The target is a chorismate mutase domain-containing protein from Candidatus Hakubella thermalkaliphila.

Target sequence: MSEREVKEEIARLRREIDSLDSQIISILNQRAEKVIMLKKLKEKIGLPAYDPLREEEILNNIEKLTSGPLYGNLLKEIYQKILEIMRALEREN

Starting minibinder: SKERERIRERLSQFSREELQEIRKIYRVYIRRSRKLIKKVESGGGSSSEEERQAYLEQLREQLSEVELNKEVLEEKLAQ

In silico complex, binder last:
Amino acid sequence: MSEREVKEEIARLRREIDSLDSQIISILNQRAEKVIMLKKLKEKIGLPAYDPLREEEILNNIEKLTSGPLYGNLLKEIYQKILEIMRALEREN
Amino acid sequence: SKERERIRERLSQFSREELQEIRKIYRVYIRRSRKLIKKVESGGGSSSEEERQAYLEQLREQLSEVELNKEVLEEKLAQ
Repeated sequence: MSEREVKEEIARLRREIDSLDSQIISILNQRAEKVIMLKKLKEKIGLPAYDPLREEEILNNIEKLTSGPLYGNLLKEIYQKILEIMRALEREN
Repeated sequence: SKERERIRERLSQFSREELQEIRKIYRVYIRRSRKLIKKVESGGGSSSEEERQAYLEQLREQLSEVELNKEVLEEKLAQ
């Protein structure tokens, strides 16, 4: 593989990663919208907004959903941060 | 009490049929909350003892709130 072919392949993969990042951002915003809507419904029926039971279920389920290469503790760390940020959005809205 | 009155006021906006669905939601929450508390009490996880006790306090407080809401809801359904 020539140096030019390697450079072209790097550029192509970088564009694919950029596209994936756009999709991740869109999905995170959609998740945030649902979390805010859910918080409002919980308030109407007297449930606490923070739901550690649900968060434990999510964390247990994500390990089952991945086929890799993102596994185990790395995936869990990402999702723990997502849940933390979503809780912060609930408090602000 | 004043807290019970706030709960009654919140629940007054719902039909009897809606209250029956809310009761199911409370029952599920309470059962799952009790199970989680027992798991954490047995030393599950890697958190420090101080973090574990703070977490338990939060879980127990939230459980108590939902238990009170359910108690008031049951009174309303009994009418």

Nothing here has been tested in an assay, so all structures and changes in binding are model predictions.

The first design makes the replacements Y29R and L36V in helix 2 of the starting binder, which serves as the baseline. Y29 lies against target L47 and P48, and L36 against target P52 and L53. Computed binding is about the same, and neither is kept. R29 retains the tyrosine's contacts and adds hydrogen bonds to the target backbone at P48 and Y50, but nears the like charge of target K42. V36 loses target P52. Gains and losses may cancel.

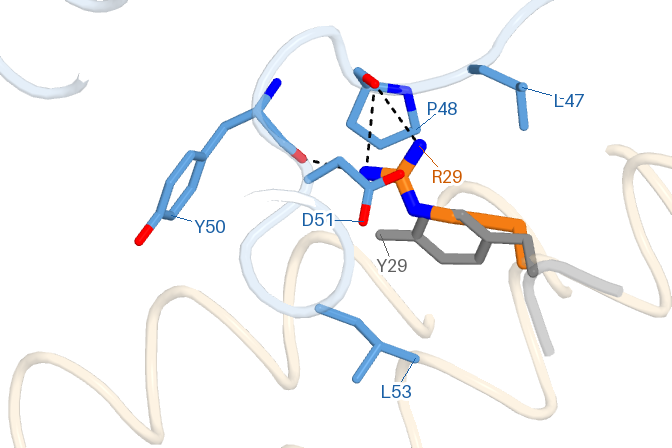
Y29R beside target L47, P48, Y50, D51 and L53, with the old side chain gray, the new one orange and the target blue. These views use one predicted model apiece and draw its polar contacts as dashes; the text goes by what most predictions agree on, which may be fewer bonds.

I22E and Y29E put acids in helix 2, where I22 touches target I45 and Y29 covers target L47 and P48. Predicted binding is far weaker, and the model cannot place the binder reliably. A likely cause is the cost of stripping water from carboxylates to set them against hydrocarbon side chains.

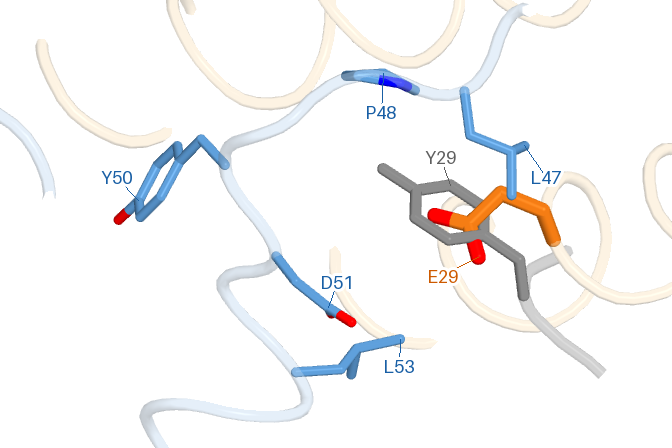
Y29E with target L47, P48, Y50, D51 and L53.

In helix 3, L59V shortens a side chain resting on target P52, while E65Q neutralizes one that grazes target P48. Computed binding holds level, so the baseline stays. Both contacts persist, and binder N69 gains a hydrogen bond to the backbone of target G46. Valine apparently supplies enough nonpolar surface for the proline.

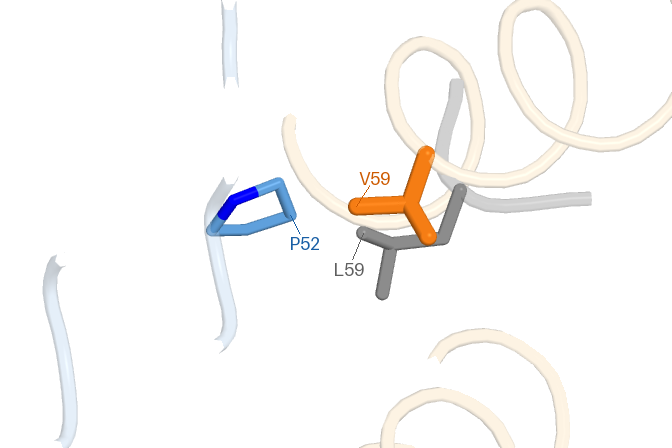
L59V next to target P52.

Next come R10F and V66L. R10, in helix 1, hydrogen bonds to the backbone of target E43 and lies along K44, I45 and G46; V66, in helix 3, meets target L47 and P48. This design is predicted to bind worse. Its placement is uncertain, so poor fit of the ring or the longer leucine is only a guess.

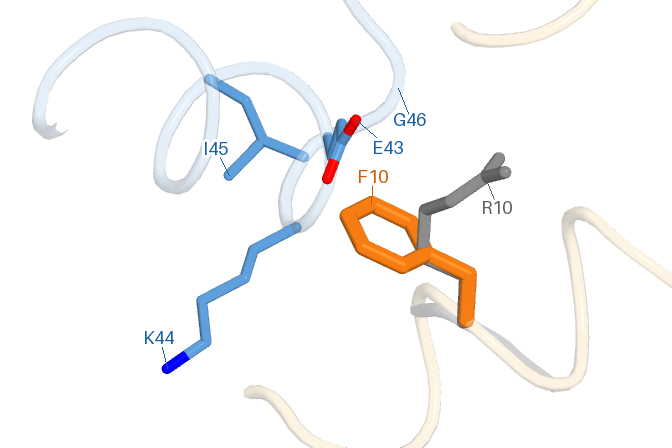
R10F, overlaid on the baseline pose, with target E43, K44, I45 and G46.

L59K and Q62H alter the helix 3 residues that touch target P52 and P48, respectively. Computed binding goes down sharply, and no dependable binding arrangement emerges. Lysine may be the liability, since a proline ring offers its charge no partner, but histidine could also contribute.

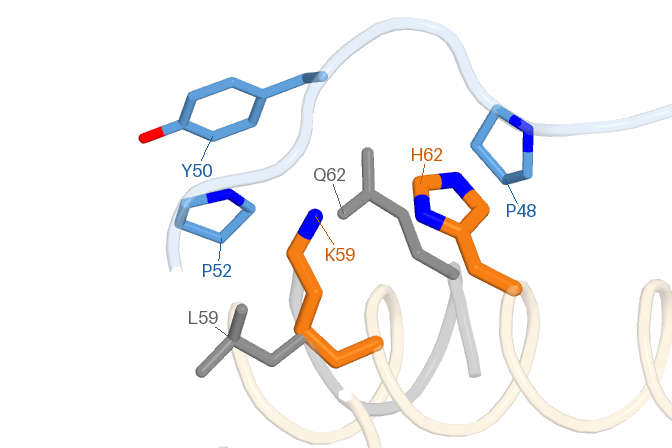
Q62H and L59K near target P48, Y50 and P52.

R10Q and L36S replace the arginine running along target E43 to G46 and the leucine over target P52 and L53. Predicted binding is essentially unchanged, and both are set aside. Q10 trades the arginine's packing for backbone hydrogen bonds to target E43 and K44, while S36 touches only target L53. Neither original side chain seems essential.

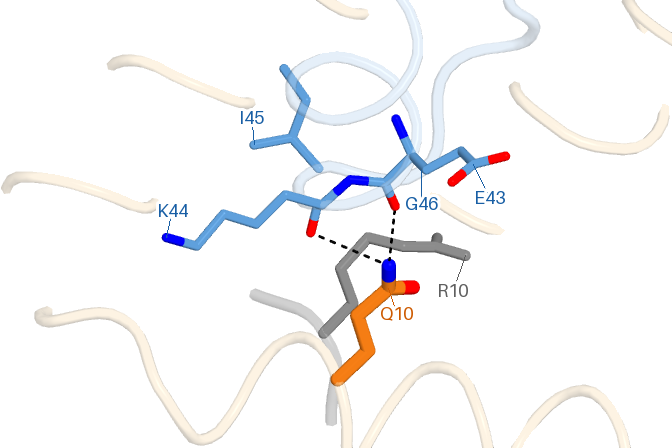
R10Q with target E43, K44, I45 and G46.

R10Y changes the same arginine, this time alongside E65D, which shortens the glutamate at the edge of target P48. Predicted binding is weaker. Y10 hydrogen bonds to the target backbone at E43, K44 and I45, and binder N69 to that of G46, while D65 has no lasting contact. The contacts do not explain the decline, and extra hydrogen bonds evidently guarantee little.

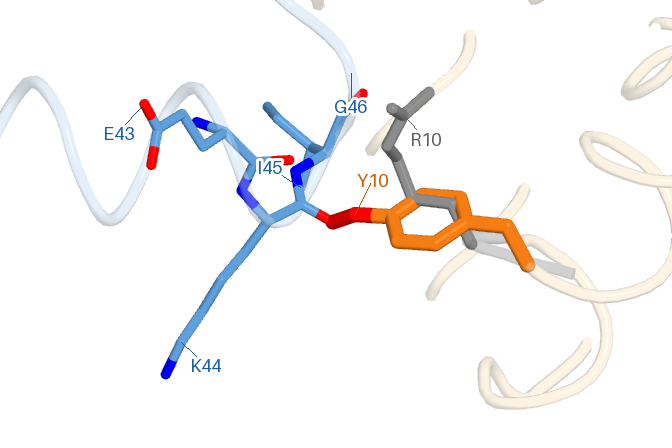
R10Y with target E43, K44, I45 and G46.

Y29K replaces the ring over target L47 and P48, and Q58D changes a helix 3 glutamine that leans on target Y50. Computed binding goes down, leaving the binder's position unclear. Lysine might be repelled by target K42 without matching the backbone bonds arginine makes here, but the two replacements cannot be separated.

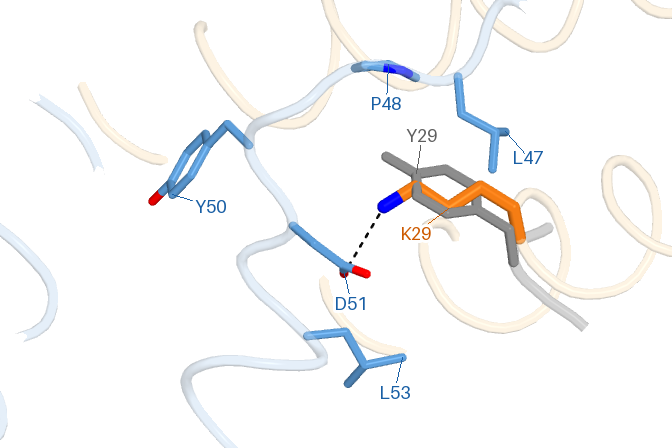
Y29K with target L47, P48, Y50, D51 and L53.

R32L and N69M make two polar positions hydrophobic. R32, in helix 2, touches target L53, and N69, in helix 3, only skims target G46. The pair is predicted to bind worse, with no trustworthy structure of the complex. Possibly these sites need polar groups, as N69 can bond to the target backbone in other designs and methionine's side chain is poorly suited to that.

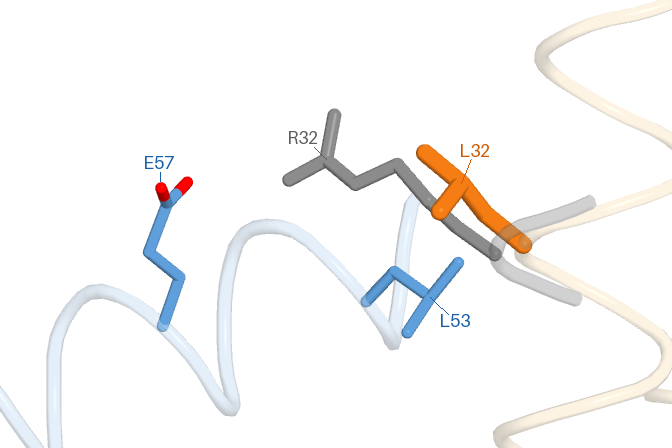
R32L near target L53 and E57.

Y55L and Q62F both fall in helix 3. Y55 has only glancing contact with target Y50 and P52, and Q62 sits against target P48. Predicted binding is stronger, and this design becomes the baseline. F62 spreads across target P48, D51, P52 and L53, and L55 reaches target E56. Binder Q58 gains a hydrogen bond to target Y50, although binder K39 loses its salt bridge to E56. An aromatic ring plausibly suits this proline-rich stretch, but L55 may share the credit.

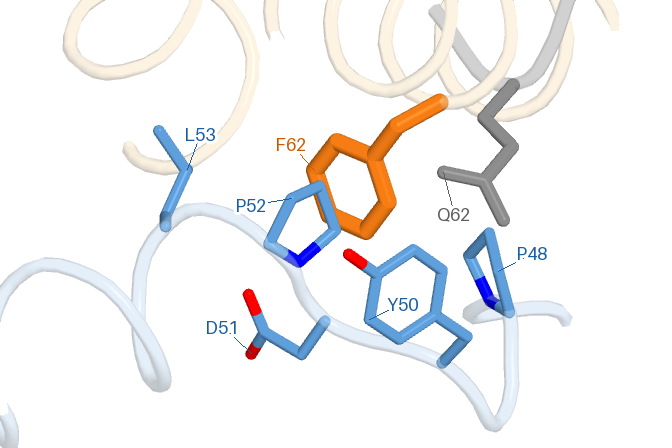
Q62F with target P48, Y50, D51, P52 and L53.

L36Y is paired with a second try of Q58D. L36 now touches target L53 and E56, and Q58 both contacts and hydrogen bonds to target Y50. Computed binding goes up, and both replacements join the baseline. Y36 keeps the leucine's contacts and adds a hydrogen bond to target E56; D58 holds its bond to target Y50 and also meets P52. Tyrosine probably fits because it offers a ring to the leucine and a hydroxyl to the acid. The earlier decline with Q58D may therefore reflect Y29K or the different surroundings.

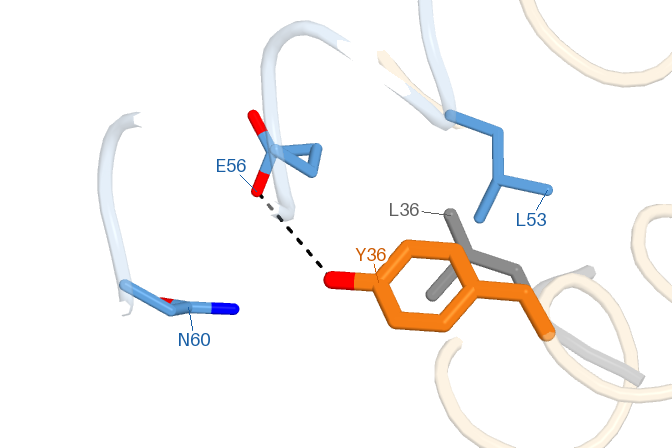
L36Y with target L53, E56 and N60.

F62M and V66I change the ring lying over target P48, Y50, D51 and P52 and the valine against target L47 and P48. Predicted binding is weaker. I66 preserves the valine's contacts, whereas M62 reaches only P48. That points to the lost ring, whose broad face a flexible chain seems unable to replace.

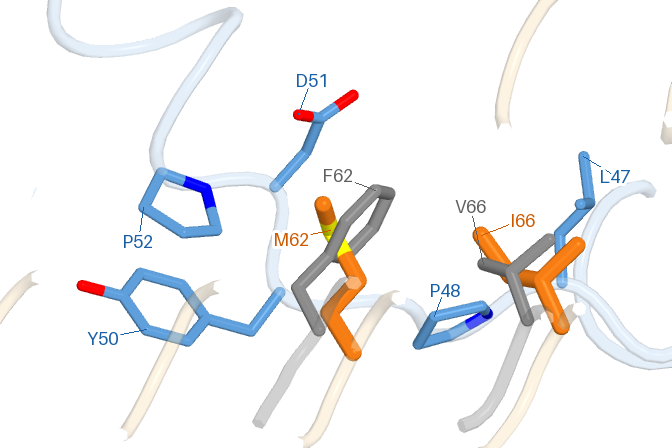
F62M and V66I with target L47, P48, Y50, D51 and P52.

R10K and N69D act near the target's G46. R10 still runs along target E43 to G46, and N69 now hydrogen bonds to the glycine's backbone. The result is predicted to bind far worse, and the model settles on no credible complex. Aspartate cannot donate a hydrogen bond as asparagine does and could be repelled by a backbone carbonyl, though lysine's part is unknown.

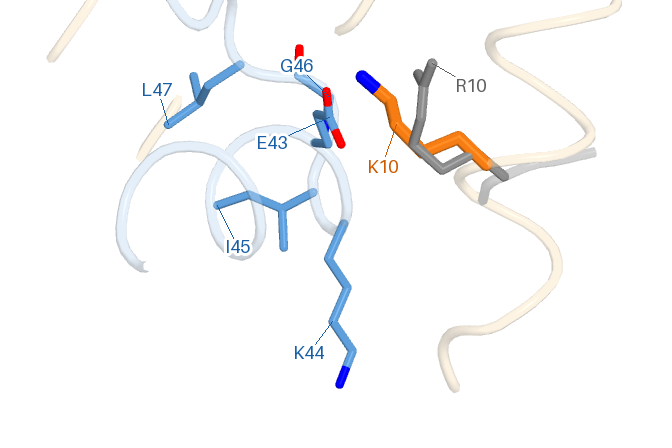
R10K, overlaid on the baseline pose, with target E43, K44, I45, G46 and L47.

L59K returns, together with F62H. L59 rests on target P52 and L53, and F62 spans target P48 and Y50 to P52. Computed binding goes down steeply, with the binder's placement unresolved. As with the earlier lysine and histidine pair, the likely problem is polar groups on a patch that favors nonpolar cover.

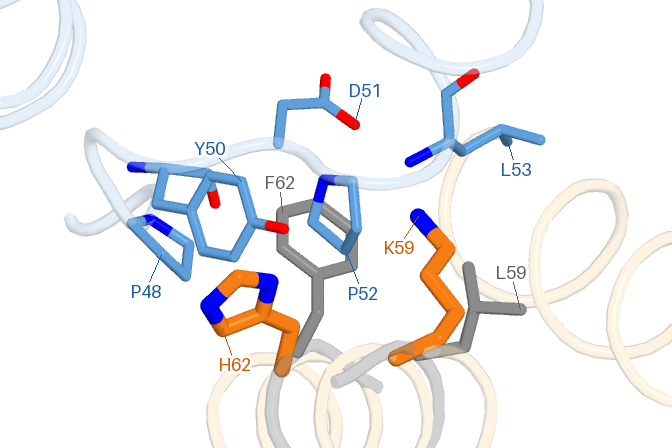
F62H and L59K, overlaid on the baseline pose, with target P48, Y50, D51, P52 and L53.

Y29P changes the tyrosine touching target L47, and L59F enlarges the leucine on target P52 and L53. This design is predicted to bind worse. P29 hardly reaches L47, and F59 extends to target E56, against which binder Y36 no longer packs. Proline may distort helix 2, or the larger ring may crowd Y36.

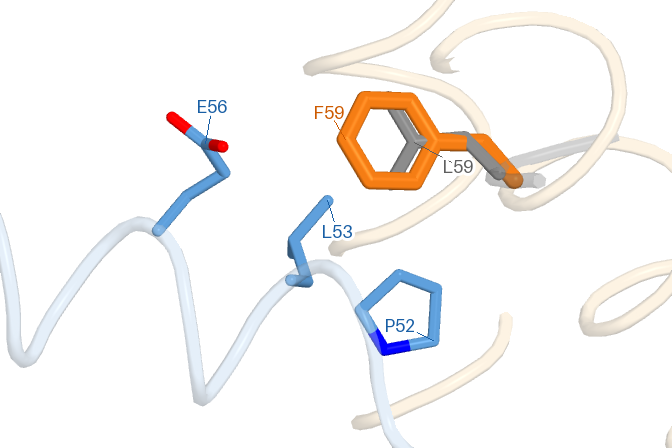
L59F with target P52, L53 and E56.

R10M and S33N replace the arginine bonded to the backbone of target E43 and a helix 2 serine that just brushes target L53. Computed binding goes up, and both are carried forward. M10 gives up that bond and contacts only target I45, while N33 makes fuller contact with target L53. A flexible nonpolar chain may suit the isoleucine, and the larger asparagine may fill a gap, but neither is tested alone.

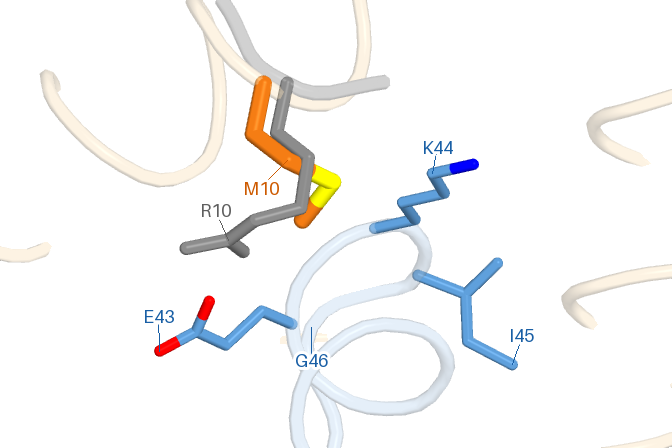
R10M with target E43, K44, I45 and G46.

This last design is the best overall, with far stronger predicted binding than the start and a confidently modelled interface. It carries R10M, S33N, L36Y, Y55L, Q58D and Q62F.

Final sequence: SKERERIREMLSQFSREELQEIRKIYRVYIRRNRKYIKKVESGGGSSSEEERQALLEDLREFLSEVELNKEVLEEKLAQ

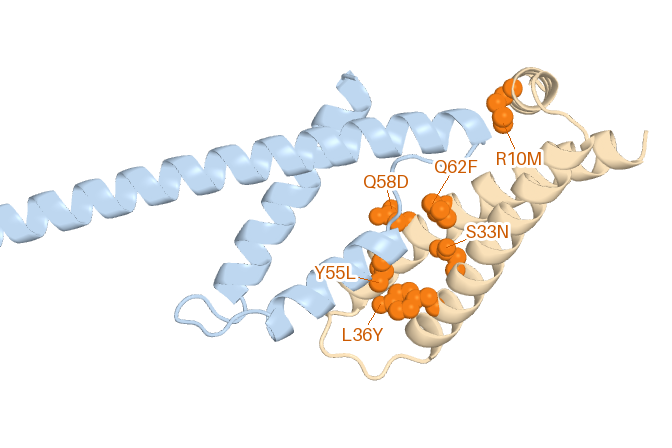
The final complex, with the target pale blue, the binder pale orange and the replaced side chains as orange spheres.

The predictions favor nonpolar cover for the target's I45, L47, P48, P52 and L53. Binder M10, I22, I25 and Y26 gather around target I45, and Y26, Y29 and V66 cover L47. The target's prolines appear best served by phenylalanine at binder position 62 and an aliphatic residue, such as leucine, at 59.

Around that core, the models favor polar groups with specific partners: binder Y26 and N69 for the target backbone at I45 and G46, D58 for target Y50, Y36 for target E56, and R32 for a salt bridge to target E57. Binder N33 and L55 add contact with target L53 and E56.

Designs predicted to bind worse suggest avoiding acids at binder positions 22, 29 and 69, lysine at 10, 29 or 59, proline within helix 2, aromatic rings at 10, and histidine or methionine at 62. Because replacements come in pairs, these cautions are inferences about each position.